Designing a nanobody against EngB

The target is the probable GTP-binding protein EngB from Mesoaciditogaceae: MVSMMFVKKVELDVDAHRPEAFPEPLEGEIIFAGRSNVGKSSLLNAVFGKEMARTSSEPGKTRSLLFFKVNDLYYFIDFPGYGYAKTSKVERMKWQSLIDAYFSAKRQINAIVLLIDSRIPDQRSDLEAFDFFKNMGDVLLVLTKTDKLKNAEIEKKIKIVEKDFWGARKILPVSVLRKDGLKDLDGALEEFLKS

The starting binder is a nanobody: DVQLQESGGGLVQAGGSLRLSCAASGSVDNIIAMGWWRQAPGKEREFVARIQNLRYTNLADSVKGRFTISIDSAENTLALQMNRLKPEDTAVYYCFAATFTVYWGQGTQVTVSS

Folding the sequences together gives this model.
């Protein structure tokens, strides 16, 4: 049986540093968000099946929204990472202003993929981000870096996330390194875009 | 700041219908999404329905096909039409409005008897 990836075509359409650069909406959009260094770029590259999203050793450097056009019909939007303590107050305000402008731009938000490091699933910044996102759209929680945990630990962390992130539409453990959970993620993304 | 007032709750027999309303006032132009969560006794709050940007609706799987969320532009209110109600729908229903802060109403009780 051949497992079909949902993403068959992807291109970086716009690197938006300001709201005026946001492209016209397409058939639907999925947001990818998470703390700096949570593995978001690696997850996106795995979802795309190729190296499109930049990985960086310096957290907090990106302050733009990357609009990846998927299958000529959808945007997957890479949000800047949050929670980097060395980010200046001015840069944090620019980040919030850009994110606020996106949510005010009357776009169809099919899902918000919020990445949580499975090793530390109860960080305050993740809970605050979740509280913000859960009322803006359906949130899919992706627990990253599960390859760093034993199976029993993964089950325990999932129970913590279920309790602390109450109201998430779906919770998926994923390891990009081991390629665990990527098929389930791919199916969930397709489901949100077609529903 | 946004102020929310829910209305329309009450007691209804299983299979019946109710229509909840949520009137928003204050800084309503900044609202990005509105909707309802509900809380049954002894349980956590549960998502029910959301409308984002006055257009895009989302409903919890447990209420799809039975509930409809809409905007009543003539009364500047959000409405939740609840049909084919079940005892499991019994809860306090809280209206929310999301700007970059989330505002909540005081809640309205819905009780569905068998």
């Amino acid at each position: 049986m051949v497992s079909m990836m949902f993403v068959k075509k992807v291109e970086l359409d716009v690197d938006a540093h300001r709201p005026e650069a946001f492209p016209e909406p397409l058939e639907g959009e999925i947001i990818f968000a998470g703390r700096s260094n949570v593995g978001k770029s690696s997850l996106l590259n795995a979802v795309f099946g190729k190296e499109m999203a930049r990985t960086s050793s310096e957290p907090g450097k990106t302050r733009s929204l990357l609009f990846f056009k998927v299958n000529d019909l959808y945007y997957f939007i890479d949000f800047p990472g949050y929670g980097y303590a060395k980010t200046s107050k001015v840069e944090r305000m620019k980040w919030q202003s850009l994110i606020d402008a996106y949510f005010s731009a009357k776009r169809q938000i099919n899902a918000i993929v919020l990445l949580i490091d499975s090793r530390i699933p109860d960080q305050r910044s993740d809970l605050e981000a979740f509280d913000f996102f859960k009322n803006m759209g359906d949130v899919l929680l992706v627990l990253t870096k599960t390859d760093k945990l034993k199976n029993a630990e993964i089950e325990k962390k999932i129970k913590i996330v279920e309790k602390d992130f109450w109201g998430a539409r779906k919770i998926l453990p994923v390891s990009v390194l081991r390629k665990d959970g990527l098929k389930d993620l791919d199916g969930a993304l397709e489901e949100f875009l077609k529903s | 700041d946004v102020q929310l007032q829910e209305s329309g709750g009450g007691l209804v027999q299983a299979g019946g219908s109710l229509r909840l309303s949520c009137a928003a006032s204050g800084s309503v132009d900044n609202i990005i999404a509105m909707g309802w969560w509900r809380q049954a006794p002894g349980k956590e709050r549960e998502f029910v329905a959301r409308i984002q940007n006055l257009r895009y609706t989302n409903l919890a799987d447990s209420v799809k096909g039975r509930f409809t969320i809409s905007i009543d532009s003539a009364e500047n209110t959000l409405a939740l039409q609840m049909n084919r109600l079940k005892p499991e729908d019994t809860a306090v229903y809280y209206c929310f409005a999301a700007t970059f802060t989330v505002y909540w109403g005081q809640g309205t009780q819905v009780t569905v008897s068998s």

Residues are numbered sequentially along each chain, without an antibody numbering scheme. All structures here are predictions, and the effect of each mutation is judged from a computed assessment of the interface, with nothing measured.

The site on the target combines helices bearing D100, F103, F132, N135 and M136 with loops around K106 and W166, so hydrophobic side chains lie among charged and polar groups. The binder starts with CDR1 and CDR3 against the helices and CDR2 reaching the K106 loop, while its framework meets the target around N135 and W166. Each mutant is made from, and compared with, the best design so far, called the working design.

We begin with F100W in CDR3, where the phenylalanine rests against target D100 and F132. The mutant ranks worse and cannot be placed reliably on the target. The larger indole may not fit in this arrangement.

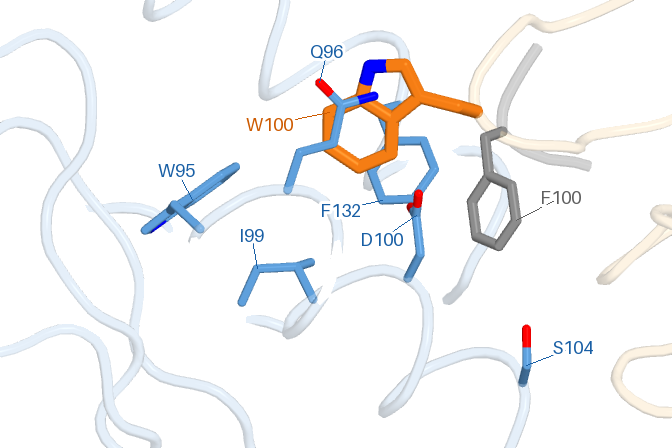
F100W near target W95, D100 and F132, with the old side chain gray, the new one orange and target residues blue. Here and below, any dashes link polar atoms that lie close in one sampled model; some don't hold up in repeat predictions, and the text doesn't count them.

A33Y replaces a CDR1 alanine that just grazes target N135. It is predicted to impair binding. No dependable complex emerges, perhaps because there is too little room for a ring here.

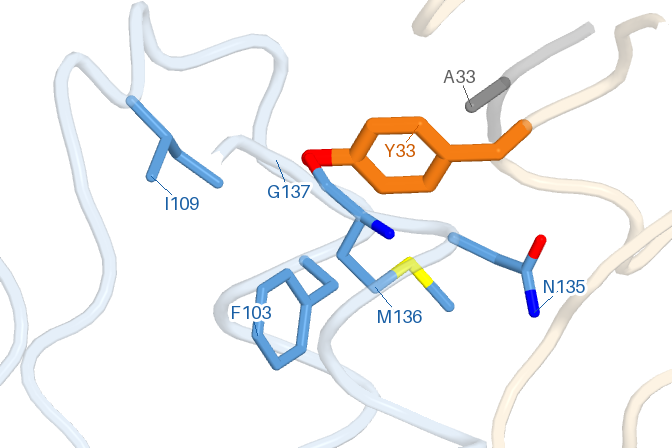
A33Y beside target F103, N135 and M136.

In CDR2, Y56N changes a tyrosine lying against target R107 and Q108. It underperforms in silico, and its position on the target is uncertain. A short amide probably cannot replace the ring's broad contact with this stretch of loop.

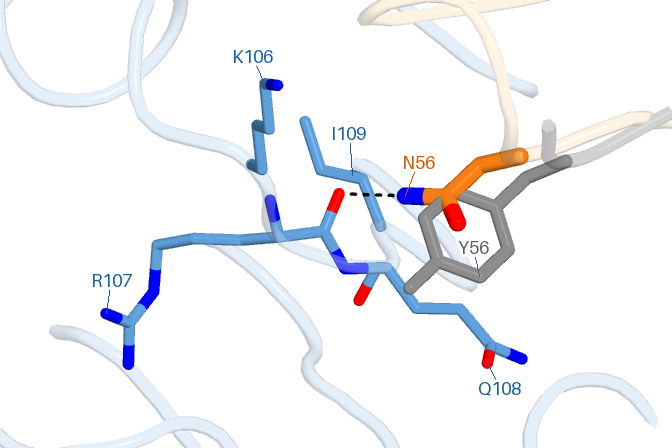
Y56N with target K106, R107, Q108 and I109.

Y56S exchanges the same tyrosine, and its contact with target R107 and Q108, for serine. This also ranks worse, with no clear binding mode. Both results suggest that the starting pose depends on the ring.

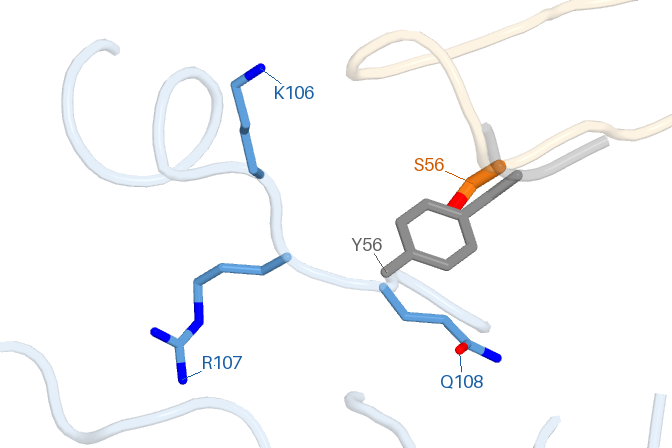
Y56S with target K106, R107 and Q108.

Q52I+F100W alters a CDR2 glutamine that hydrogen-bonds to the backbone of target I109, along with the phenylalanine on target D100 and F132. The pair is predicted to improve binding and becomes the working design. The binder shifts, and its W100 settles among target W95, Q96, A129, F132 and F133, a largely hydrophobic pocket well suited to an indole. Binder I52 only brushes target F103 and M136. In CDR1, I32 trades target F103 for D100 and F132, and A33 meets target M136. Binder E44 leaves target W166, and binder R50 loses its salt bridge to target D138. Since F100W alone ranks worse, its value depends on position 52. Possibly giving up the glutamine's hydrogen bond frees the binder to move and seat the tryptophan, although Q52I alone is untested.

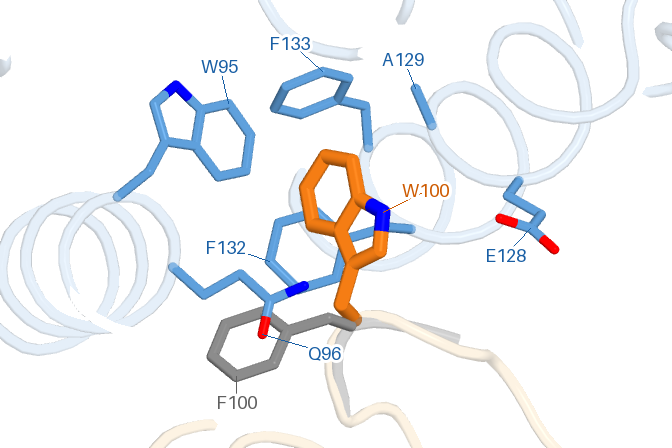
F100W among target W95, Q96, F132 and F133, with the earlier binder superimposed on the new pose.

T99Y enlarges a CDR3 threonine in marginal contact with target F132. It is expected to reduce affinity sharply. The complex is too uncertain to interpret, but a bulky neighbour could disturb the loop that presents binder W100.

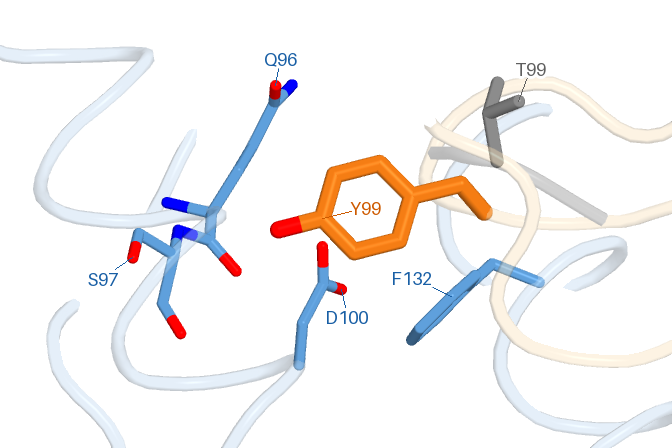
T99Y overlaid on the working design's pose, near target Q96, S97, D100 and F132.

W100G removes the side chain lodged among target W95, Q96, A129, F132 and F133. The mutant ranks worse. Glycine only skims target Q96, D100 and F132, while binder I32 moves from target F132 back to F103 and the CDR2 hydrogen bonds rearrange. Those adjustments seem unable to compensate for the empty pocket, which supports a direct contribution from the indole.

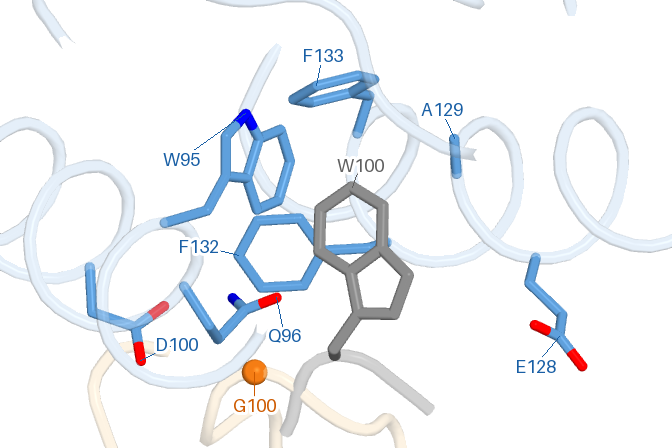
W100G with target W95, Q96, D100, F132 and F133.

I32K+R50S changes the CDR1 isoleucine touching target D100, F132 and M136, and the CDR2 arginine that lies along target N135 and M136 and hydrogen-bonds to the N135 backbone. It underperforms badly in silico and has no reliable placement. Burying a lysine and losing the arginine's reach are both plausible costs, but they cannot be separated here.

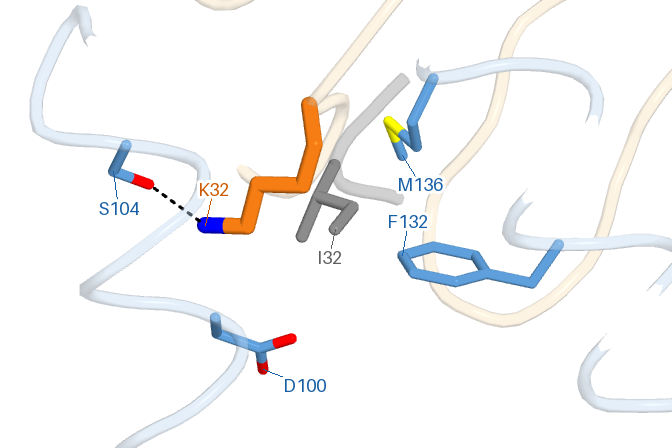
I32K facing target D100, S104, F132 and M136.

A98S adds a hydroxyl to a CDR3 alanine lightly touching target F132 and M136. The change is predicted to impair binding and leaves the pose unresolved. A polar group may be poorly accommodated beside these nonpolar side chains.

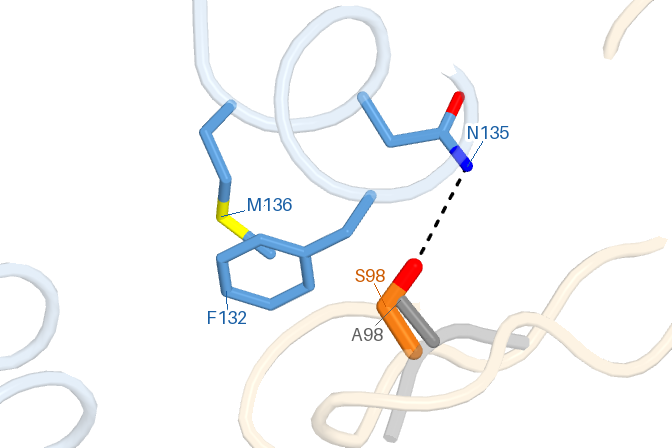
A98S near target F132, N135 and M136.

A33V returns to the CDR1 alanine, which now sits against target M136. It ranks far worse, without a convincing complex. With both valine and tyrosine disfavored, the likely explanation is that this position has room only for something small.

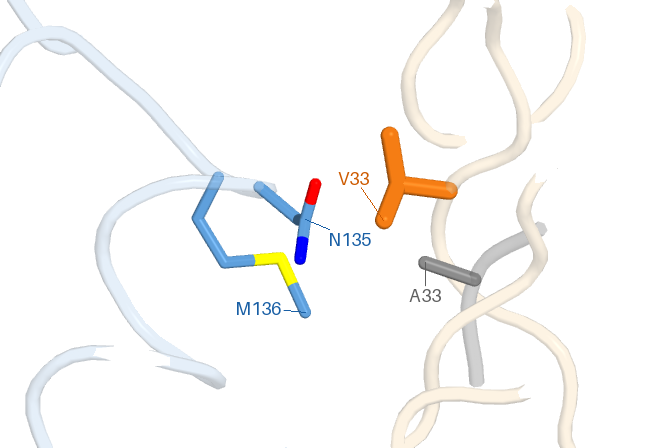
A33V next to target N135 and M136.

R50E+W100L reverses the charge of the arginine on target N135 and M136 and puts leucine in place of the tryptophan in the pocket. A large loss of affinity is expected, and the new contacts cannot be read with confidence. Glutamate cannot donate the arginine's hydrogen bond and leucine fills less space than an indole, so either or both may be responsible.

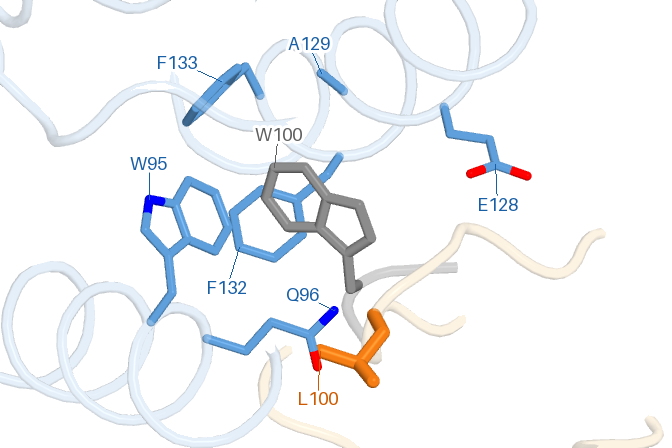
W100L overlaid on the working design's pose, among target W95, Q96, F132 and F133.

R50S+I52Q shortens that same arginine and restores glutamine where isoleucine brushes target F103 and M136. The mutant ranks far worse and finds no well-defined pose. The reversion recreates the binder's earlier unfavorable pairing of Q52 with W100, so the loss cannot be assigned to R50S alone.

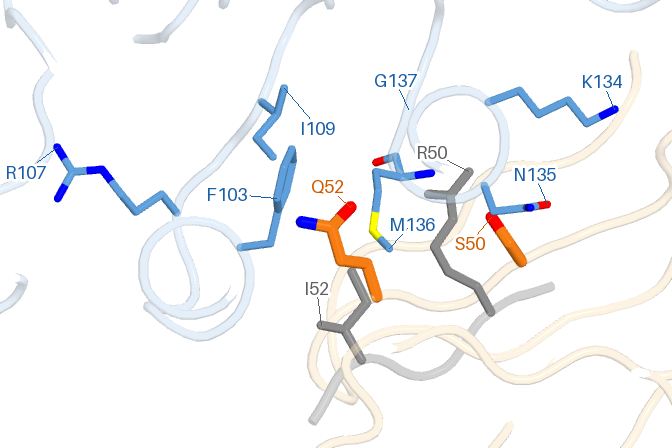
R50S+I52Q with target F103, I109, N135 and M136.

Y56N is now made in the shifted binder, where the tyrosine leans on target K106. It outperforms the working design by a wide margin in silico and is carried forward. Asparagine keeps the contact with target K106 and adds hydrogen bonds to the backbone of target F103 and A105. The same mutation ranks worse in the starting design, so the shift has probably brought these backbone groups within reach of a short amide. A result obtained in one pose need not hold in another.

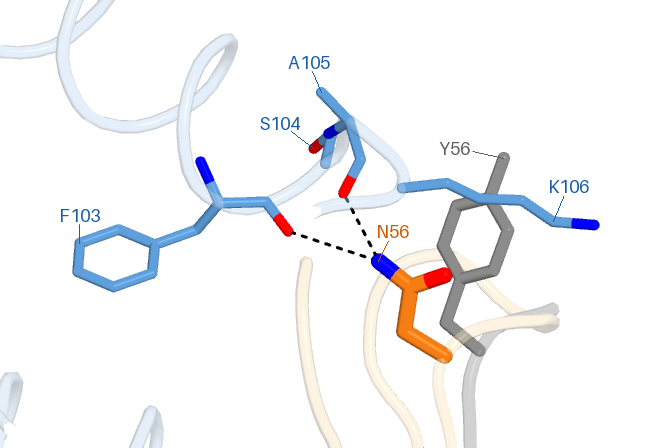
Y56N alongside target F103, S104, A105 and K106.

R55D reverses the charge of a CDR2 arginine that scarcely reaches target S104. It is expected to enhance affinity and joins the working design. The aspartate lies against target K106, although binder N56 loses its hydrogen bond to target A105. An acidic residue plausibly suits the neighbourhood of a lysine better than a basic one, even though no salt bridge is modelled.

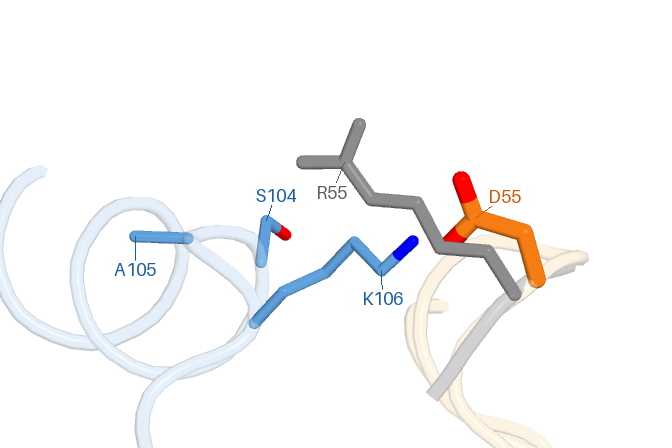
R55D near target S104, A105 and K106.

R50V+T99V places valines at the arginine, now resting on target M136 and hydrogen-bonded to its backbone, and at the threonine grazing target F132. Binding is predicted to be greatly impaired, and no trustworthy pose results. The lost hydrogen bond may matter, but the CDR3 mutation could also contribute.

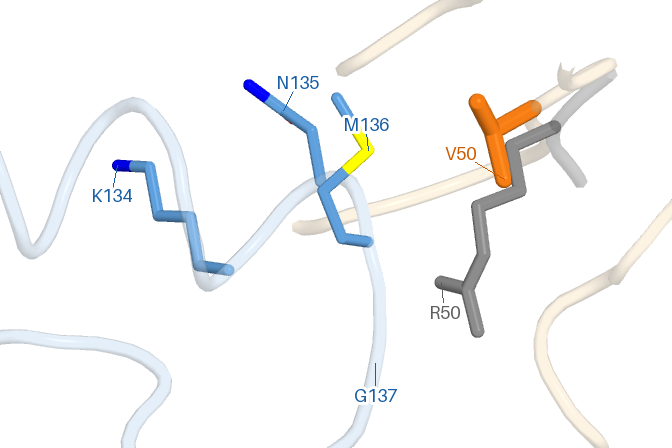
R50V beside target K134, N135, M136 and G137.

I52F puts a ring where the binder's isoleucine now presses on target M136. It ranks worse. The phenylalanine touches both target F103 and M136, so the contacts do not explain the decline, and extra contact is no guarantee of a better rank.

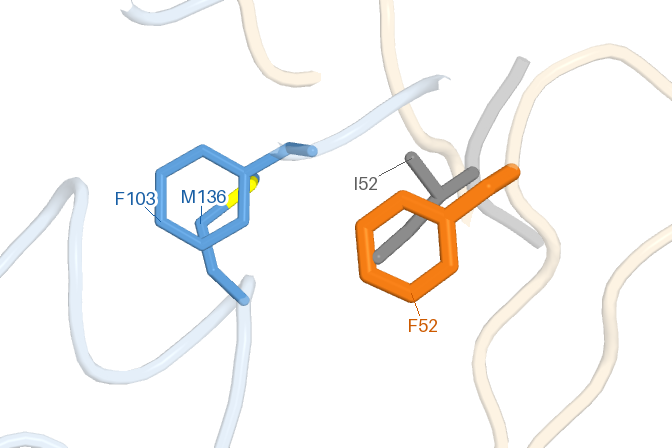
I52F with target F103 and M136.

V102N introduces an amide at a CDR3 valine set against target D131 and F132. The mutant underperforms severely in silico. Asparagine hydrogen-bonds to target N135 and the backbone of D131 but gives up F132. Binder W100 gains target I99 while losing its packing and hydrogen bond with E128, and binder R50 moves its backbone bond from target M136 to N135. The new polar bonds probably fail to repay the lost hydrophobic contact and the cost of stripping water from the amide.

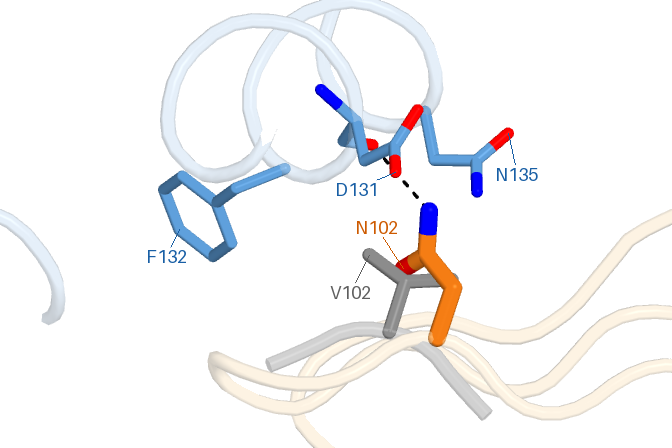
V102N against target D131, F132 and N135.

The best design overall is Q52I+R55D+Y56N+F100W, which ranks far better than the start and has a confidently predicted interface.

Its sequence is: DVQLQESGGGLVQAGGSLRLSCAASGSVDNIIAMGWWRQAPGKEREFVARIINLDNTNLADSVKGRFTISIDSAENTLALQMNRLKPEDTAVYYCFAATWTVYWGQGTQVTVSS

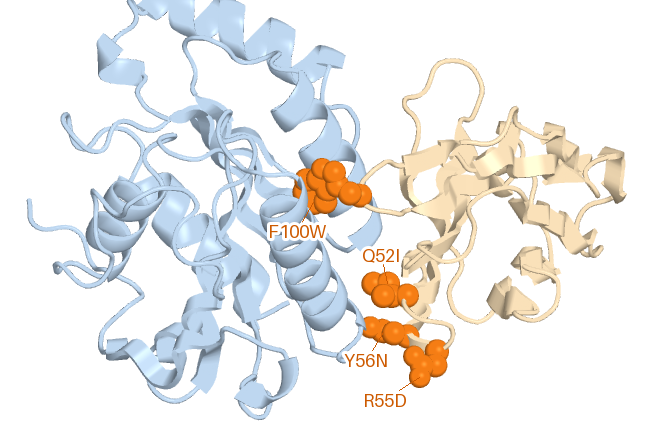
The final complex, with the target pale blue, the binder pale orange and the side chains that differ from the start as orange spheres.

For this target, the predictions favor a CDR3 with tryptophan at 100, filling the pocket by target W95, F132 and F133 and hydrogen-bonding to E128, and a nonpolar valine at 102 against target F132. The tryptophan is favored together with isoleucine at binder position 52. Around target M136, the preferred binder residues are that isoleucine, a small alanine at 33 and probably a long hydrogen-bond donor at 50, though this arginine is only ever replaced alongside another mutation. At the target's K106 loop, once the pose has shifted, the binder does best with a short amide at 56 and an acid at 55. Binder W37, R45, F96 and W104 complete the modelled interface around target N135 and W166, but are untested.

The predictions argue against added bulk at binder positions 33 and 99, phenylalanine at 52, glycine at 100, and polar replacements at 98 and 102, even where, as at 102, they offer new hydrogen bonds.